The target is an antitoxin Xre/MbcA/ParS-like toxin-binding domain-containing protein from Pseudomonas, possibly a single domain of it: MQPEQRNAVALRAAMTVLEQWKASPGQIQDILQIPAGNLDLSQEQLHRISIVLNIHEVLRTVFENPLNVYGFPAMKNDNPFFCGKSPLEVMAQGDMASLQATLKHVESLMNNGGW

The starting binder is a nanobody of 126 residues: EVQLQASGGGLVQAGGSLRLSCAASGRAFSIGPMAWFRQAPGKEREFVTAIILLDGSTSYTDSVKGRFTISRDNAKNTVYLEMNSLKPEDTAVYYCATARRFVFEISVDPSEYDYWGQGTQVTVSS

Backbone model:
Amino acid sequence: MQPEQRNAVALRAAMTVLEQWKASPGQIQDILQIPAGNLDLSQEQLHRISIVLNIHEVLRTVFENPLNVYGFPAMKNDNPFFCGKSPLEVMAQGDMASLQATLKHVESLMNNGGW
Amino acid sequence: EVQLQASGGGLVQAGGSLRLSCAASGRAFSIGPMAWFRQAPGKEREFVTAIILLDGSTSYTDSVKGRFTISRDNAKNTVYLEMNSLKPEDTAVYYCATARRFVFEISVDPSEYDYWGQGTQVTVSS
Repeated sequence: MQPEQRNAVALRAAMTVLEQWKASPGQIQDILQIPAGNLDLSQEQLHRISIVLNIHEVLRTVFENPLNVYGFPAMKNDNPFFCGKSPLEVMAQGDMASLQATLKHVESLMNNGGW
Repeated sequence: EVQLQASGGGLVQAGGSLRLSCAASGRAFSIGPMAWFRQAPGKEREFVTAIILLDGSTSYTDSVKGRFTISRDNAKNTVYLEMNSLKPEDTAVYYCATARRFVFEISVDPSEYDYWGQGTQVTVSS
């Protein structure tokens, strides 16, 4: 049982994270897929929110410098997973698989022998 | 890599009180669940309570509701379990646990928790 207050707090936190990553309004819509003003969130929308929050938490553990924590998602990345796109651009493709794979990728940075 | 240290257990008479602490070291996630489980001899580990650090919301198993209170230190990644009106059936090793990921629903299933502290013994005598 999830309280509606927790959903609202989590949505606001995810919005703040995306704004700090400098996501455009279009990218935010493509990533969360939540219509403006709608707080009756589906299971998929809650999952999208959790992925954003968890990516941010992983970045906080990987990077010591806040400029990198908040800047990494907006920077073009030549890693084969991103293929020259930024993590935000990959996430903004809008499919759940891109979001989940981005989370898995950043988690692998945390686990690869101490960075 | 997160390490959890549970402490504060001991021997008390029925009706007494104890406060347990769970301190996280390392770079613990700041929004996920922190939970207490307990295991009595010969029984499976069972959920007691948890707090979601993101919004401070809590959940309690029915047998402890009204007697136990989970709380957190706003300045540290530490949670407390205040246990009042203790009964002999509360006797168990108490474990704290947390998950690698934030999730919306608090799980009572121990397999959903990735990091576990060493337990602290609570013994309640008649």

The site is mostly helical. It offers nonpolar side chains such as Val9, Ala10, Leu46, Ile49 and Leu53, alongside polar and charged ones such as Arg6, Asn54, Glu57, Arg60 and Glu107. The binder meets it with its three variable loops, CDR1, CDR2 and CDR3.

All structures and binding outcomes here are computed, not measured. Numbering is sequential along each chain rather than by an antibody scheme. Each mutant is made from, and compared with, the best design so far, called the parent.

We begin with Arg27 to Ser in CDR1. The arginine hydrogen-bonds to the backbone of target Arg60 and rests against Thr61. Binding is predicted to deteriorate sharply versus the parent. No reliable pose emerges; serine may be too short to reach these partners.

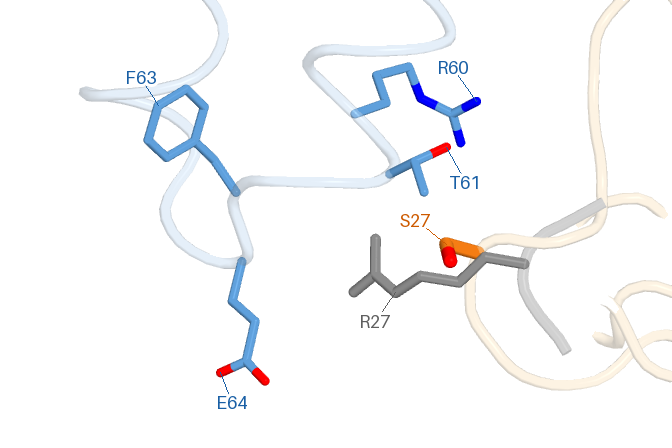
Arg27 to Ser near target Arg60 and Thr61, with the old side chain gray, the new one orange and target residues blue. Throughout, dashed lines are the polar contacts of just the one model drawn; only those that persist from model to model count as bonds in the text.

Now take Phe104 to Tyr in CDR3. The ring lies against target Arg6, Ala10, Leu46 and Ile49, and its backbone hydrogen-bonds to Arg6. Predicted affinity decreases relative to the parent. The pose is uncertain, but the added hydroxyl may be awkward to accommodate in this largely nonpolar patch, at least in this parent.

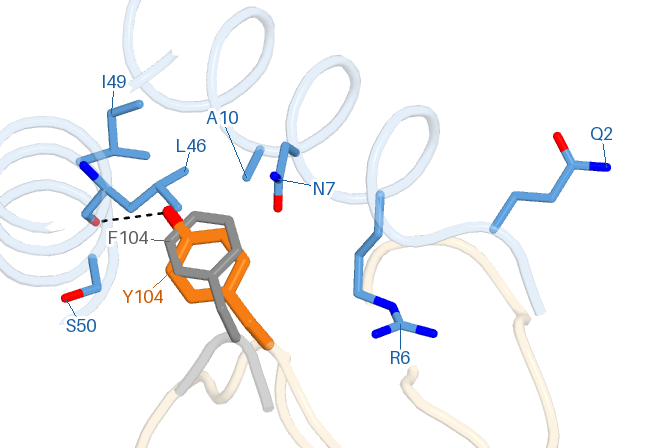
Phe104 to Tyr among target Arg6, Ala10, Leu46 and Ile49.

The next mutant combines Arg27 to Phe, Leu54 to Lys and Phe104 to Gly. Arg27 and Phe104 make the contacts just described, while Leu54 in CDR2 covers target Val9 and Ala10. With these applied, contact with the target should weaken greatly. The model finds no convincing arrangement. Losing a ring and placing a charge against nonpolar surface could both hurt, but their effects cannot be separated.

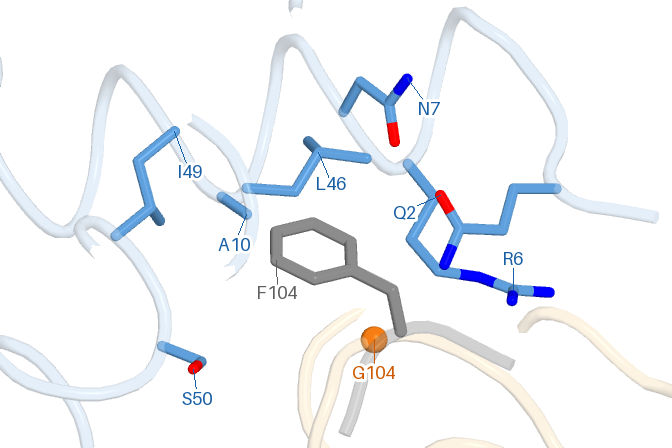
Phe104 to Gly, laid onto the parent's pose, near target Ala10, Leu46 and Ile49.

Consider Phe29 to Asn in CDR1, where the ring leans on target Glu57 and Thr61. Predicted binding improves greatly over the parent. Asn29 still touches Glu57 and hydrogen-bonds to target Asn54, while binder Arg27 gains contact with target Met110, including a hydrogen bond to its backbone. A small amide probably suits these polar surroundings better than a ring. This mutant becomes the parent.

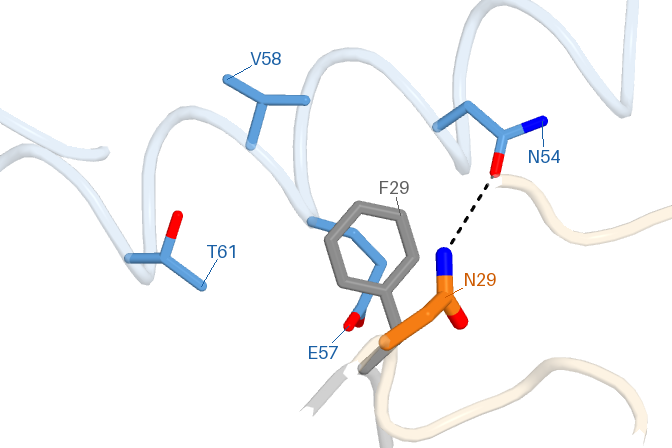
Phe29 to Asn beside target Asn54, Glu57 and Thr61.

Next comes Arg27 to Lys, at a position now touching target Thr61 and Met110. Computed affinity roughly matches the parent's. Lysine gives up Met110 but hydrogen-bonds to the backbone of Thr61, suggesting that either long, positive side chain can serve. The parent stays.

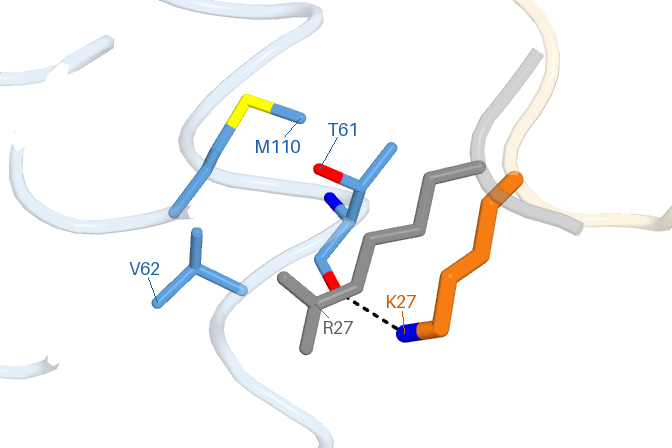
Arg27 to Lys near target Thr61, Val62 and Met110.

Now Arg27 to Lys is joined by Ser57 to Tyr in CDR2 and Ala99 to Lys in CDR3. Arg27 touches target Thr61 and Met110, Ser57 hydrogen-bonds to target Arg6, and Ala99 has no steady partner. Together, these should strengthen contact with the target. Tyr57 lies against Arg6, Lys27 only grazes Thr61, and Lys99 has no lasting contact. Binder Asn29 and Ser30 lose their hydrogen bonds to target Asn54 and Arg60, and Phe104 stops packing against Arg6.

An aromatic ring is a good partner for arginine, but tyrosine is not tested alone, and the contacts do not clearly explain the gain. All three replacements pass into the new parent.

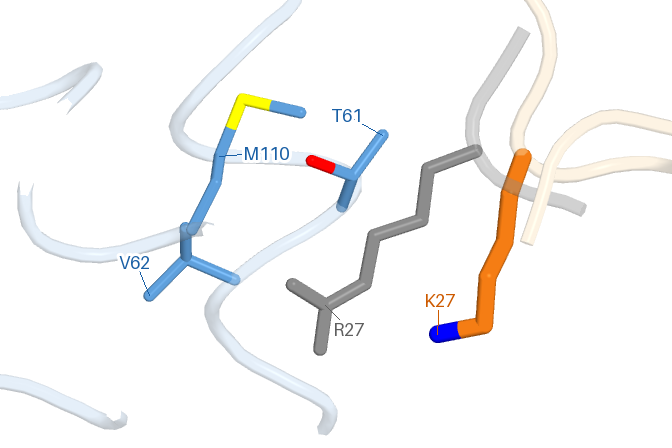
Arg27 to Lys, one of this mutant's replacements, near target Thr61, Val62 and Met110.

Take Ala28 to Asp, Ile52 to Asp and Arg101 to Val together. The Ala28 backbone hydrogen-bonds to target Arg60, and Ile52 brushes Arg6. Arg101 lies against target Asn54 and Leu103 and forms a salt bridge with Glu107. Modelled binding deteriorates severely versus the parent, with no dependable pose. Valine cannot make that salt bridge, though either aspartate may share the blame.

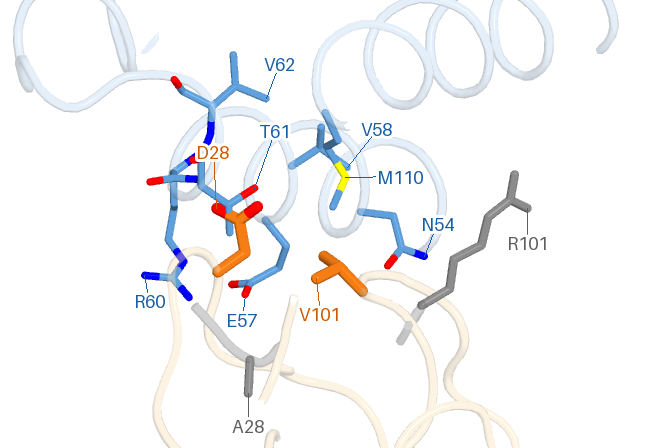
Arg101 to Val and Ala28 to Asp, laid onto the parent's pose, near target Asn54, Glu57 and Arg60.

Ala28 to Tyr changes only the residue whose backbone bonds to target Arg60. Expected affinity is about level with the parent's. The bond survives, and binder Asn29 regains its bond to target Asn54. The ring finds no partner, so the contribution here seems to come from the backbone. Alanine is kept.

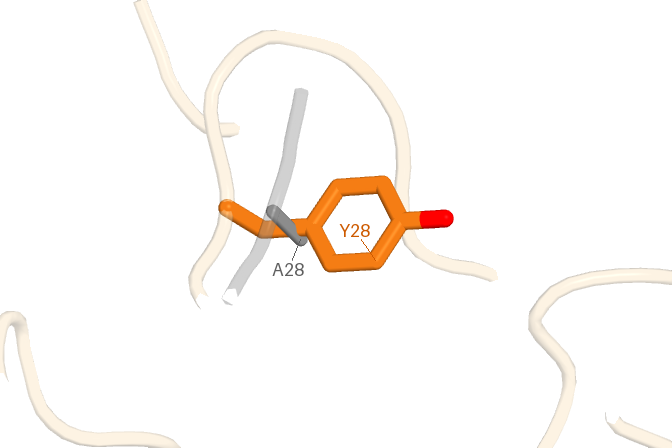
Ala28 to Tyr, with no target residue close enough to be drawn.

With Asn29 to Ile, we replace an amide that rests on target Glu57. Contact with the target is expected to weaken. Isoleucine only skims Glu57 and Arg60. In CDR3, Arg100 loses a salt bridge to target Glu107 and Arg101 leaves Leu103. Both nonpolar residues tried at position 29 trail asparagine, which suggests a preference for polarity.

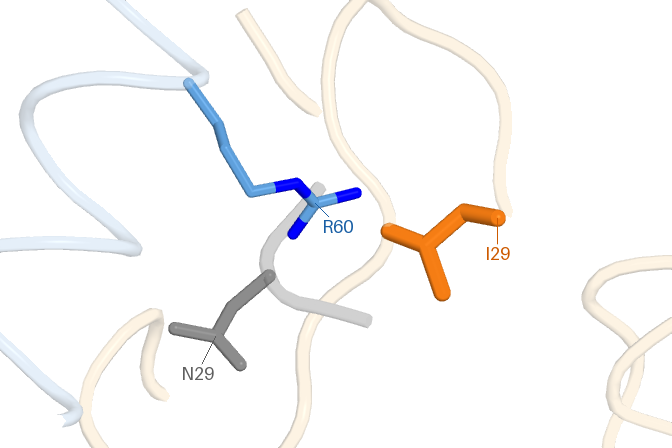
Asn29 to Ile near target Arg60, with the old binder laid onto the new pose.

Turn to Phe102 to Val in CDR3. The ring covers target Ser50 and Leu53, and its backbone hydrogen-bonds to Asn54. Predicted binding falls far below the parent's. Valine touches Asn54 and makes backbone hydrogen bonds to it and Ser50, but leaves Leu53. Binder Phe104 shifts onto Ser50 and Leu53, abandoning Leu46. Apparently one ring cannot do the work of two.

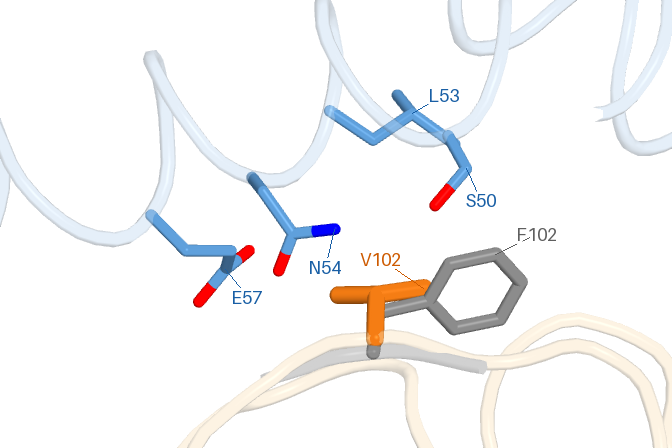
Phe102 to Val beside target Ser50, Leu53 and Asn54.

Another mutant carries Asp55 to Ala, Tyr57 to Leu and Arg101 to Gly. Asp55 in CDR2 touches target Met1, Arg6 and Val9, forming a salt bridge with Arg6. Tyr57 also lies on Arg6, and Arg101 pairs with Glu107. Computed affinity drops steeply relative to the parent, and the pose is unresolved. Removing two salt bridges at once is a plausible cause.

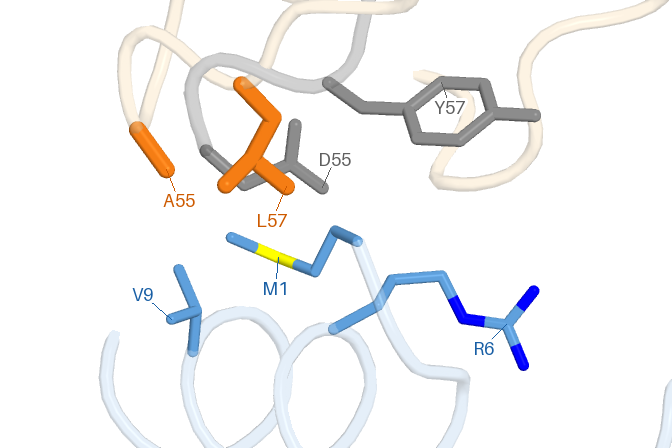
Asp55 to Ala and Tyr57 to Leu near target Met1, Arg6 and Val9.

Next are Gly26 to Pro, Leu54 to Trp and Phe102 to Trp. Gly26 grazes target Arg60, Leu54 covers Val9 and Ala10, and Phe102 covers Ser50 and Leu53. Contact with the target should weaken markedly, and no trustworthy pose is found. The tryptophans may crowd the helices, or proline may distort CDR1; this mutant cannot tell us which.

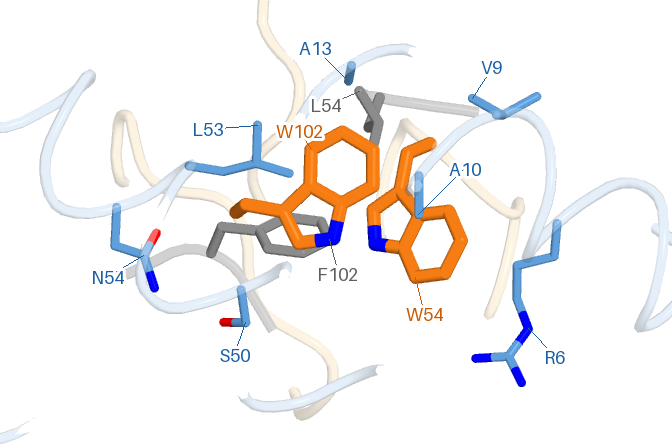
Phe102 to Trp and Leu54 to Trp near target Val9, Ala10, Ser50 and Leu53.

Asp55 to Gln replaces the acid paired with target Arg6 by a longer, neutral amide. Binding is predicted to deteriorate greatly versus the parent. Glutamine touches Arg6 and Val9 and hydrogen-bonds to the Arg6 backbone, while binder Leu54 reaches target Ala13. However, the salt bridge to Arg6 is gone, as is that between binder Arg100 and target Glu107. The negative charge seems to matter more than the added contacts.

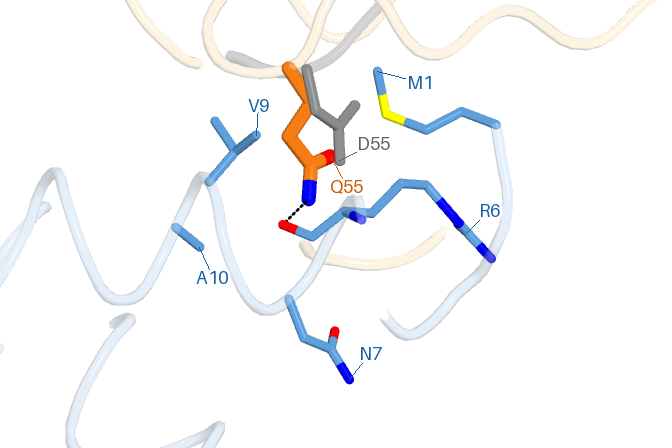
Asp55 to Gln near target Met1, Arg6 and Val9.

Now combine Gly26 to Thr, Ile31 to Val and Phe104 to Tyr. Gly26 brushes target Arg60, Ile31 in CDR1 lies on Leu53 and Glu57, and Phe104 sits against Ala10, Leu46 and Ile49. Modelled affinity is about equal to the parent's. The Thr26 backbone bonds to Arg60, and Val31 keeps only Glu57. Tyr104 loses Ile49 but hydrogen-bonds to the backbone of Leu46. Gains and losses may cancel, and the cost of tyrosine may depend on its context. None is carried forward.

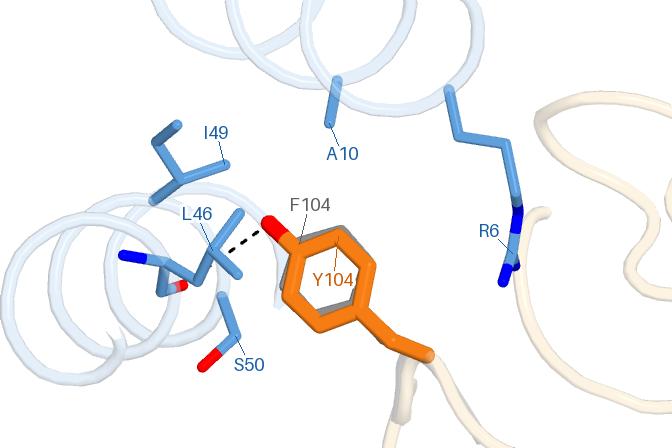
Phe104 to Tyr near target Ala10, Leu46 and Ile49.

Consider Ile52 to Leu, Arg100 to Leu and Phe102 to Leu. Ile52 lightly touches target Arg6, Arg100 pairs with Glu107, and Phe102 covers Ser50 and Leu53. With these applied, contact should weaken considerably. No pose is credible. A salt bridge and an aromatic ring disappear together, so neither can be singled out.

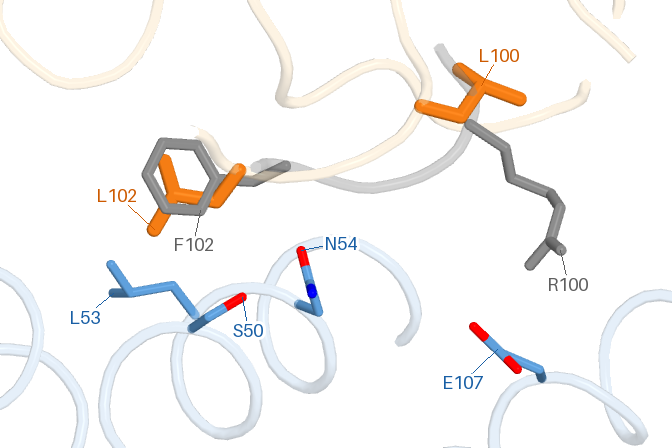
Phe102 to Leu and Arg100 to Leu near target Ser50, Leu53, Asn54 and Glu107.

Arg101 to Lys alters the side chain that lies along target Asn54 and Leu103 and pairs with Glu107. Predicted binding declines versus the parent. Lysine keeps the salt bridge but loses both other contacts, suggesting that arginine's broad, flat end matters as well as its charge.

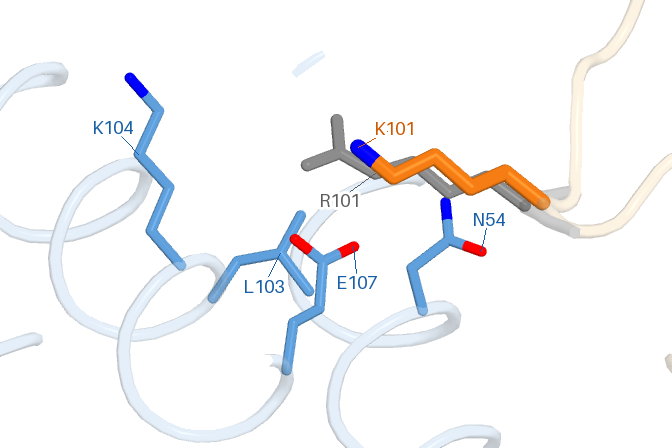
Arg101 to Lys near target Asn54, Leu103 and Glu107.

The best design overall carries Arg27 to Lys, Phe29 to Asn, Ser57 to Tyr and Ala99 to Lys. It has a confidently modelled interface and is predicted to bind far better than the start: EVQLQASGGGLVQAGGSLRLSCAASGKANSIGPMAWFRQAPGKEREFVTAIILLDGYTSYTDSVKGRFTISRDNAKNTVYLEMNSLKPEDTAVYYCATKRRFVFEISVDPSEYDYWGQGTQVTVSS

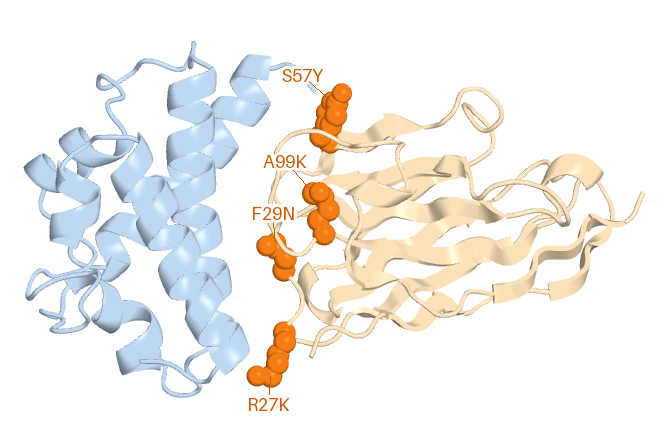
The whole final complex, target pale blue and binder pale orange, with side chains that differ from the start as orange spheres.

For this target, the predictions favor aromatic rings in CDR3: Phe102 over target Ser50 and Leu53, and Phe104 against Ala10, Leu46 and Ile49. Around them they favor complementary charges, with Asp55 facing target Arg6 and Arg101 facing Glu107. In CDR1 they prefer a small polar Asn29 beside target Glu57 and accept arginine or lysine at position 27, while position 28 tolerates a larger side chain. Binder Leu54, Tyr57 and Arg100 also contribute contacts, but are changed only in combinations, so their individual worth is less certain.

The predictions argue against shrinking Phe102, neutralizing Asp55, putting serine at 27 or a nonpolar residue at 29, and trading Arg101 even for lysine. Tyrosine at 104 shows no predicted advantage over phenylalanine.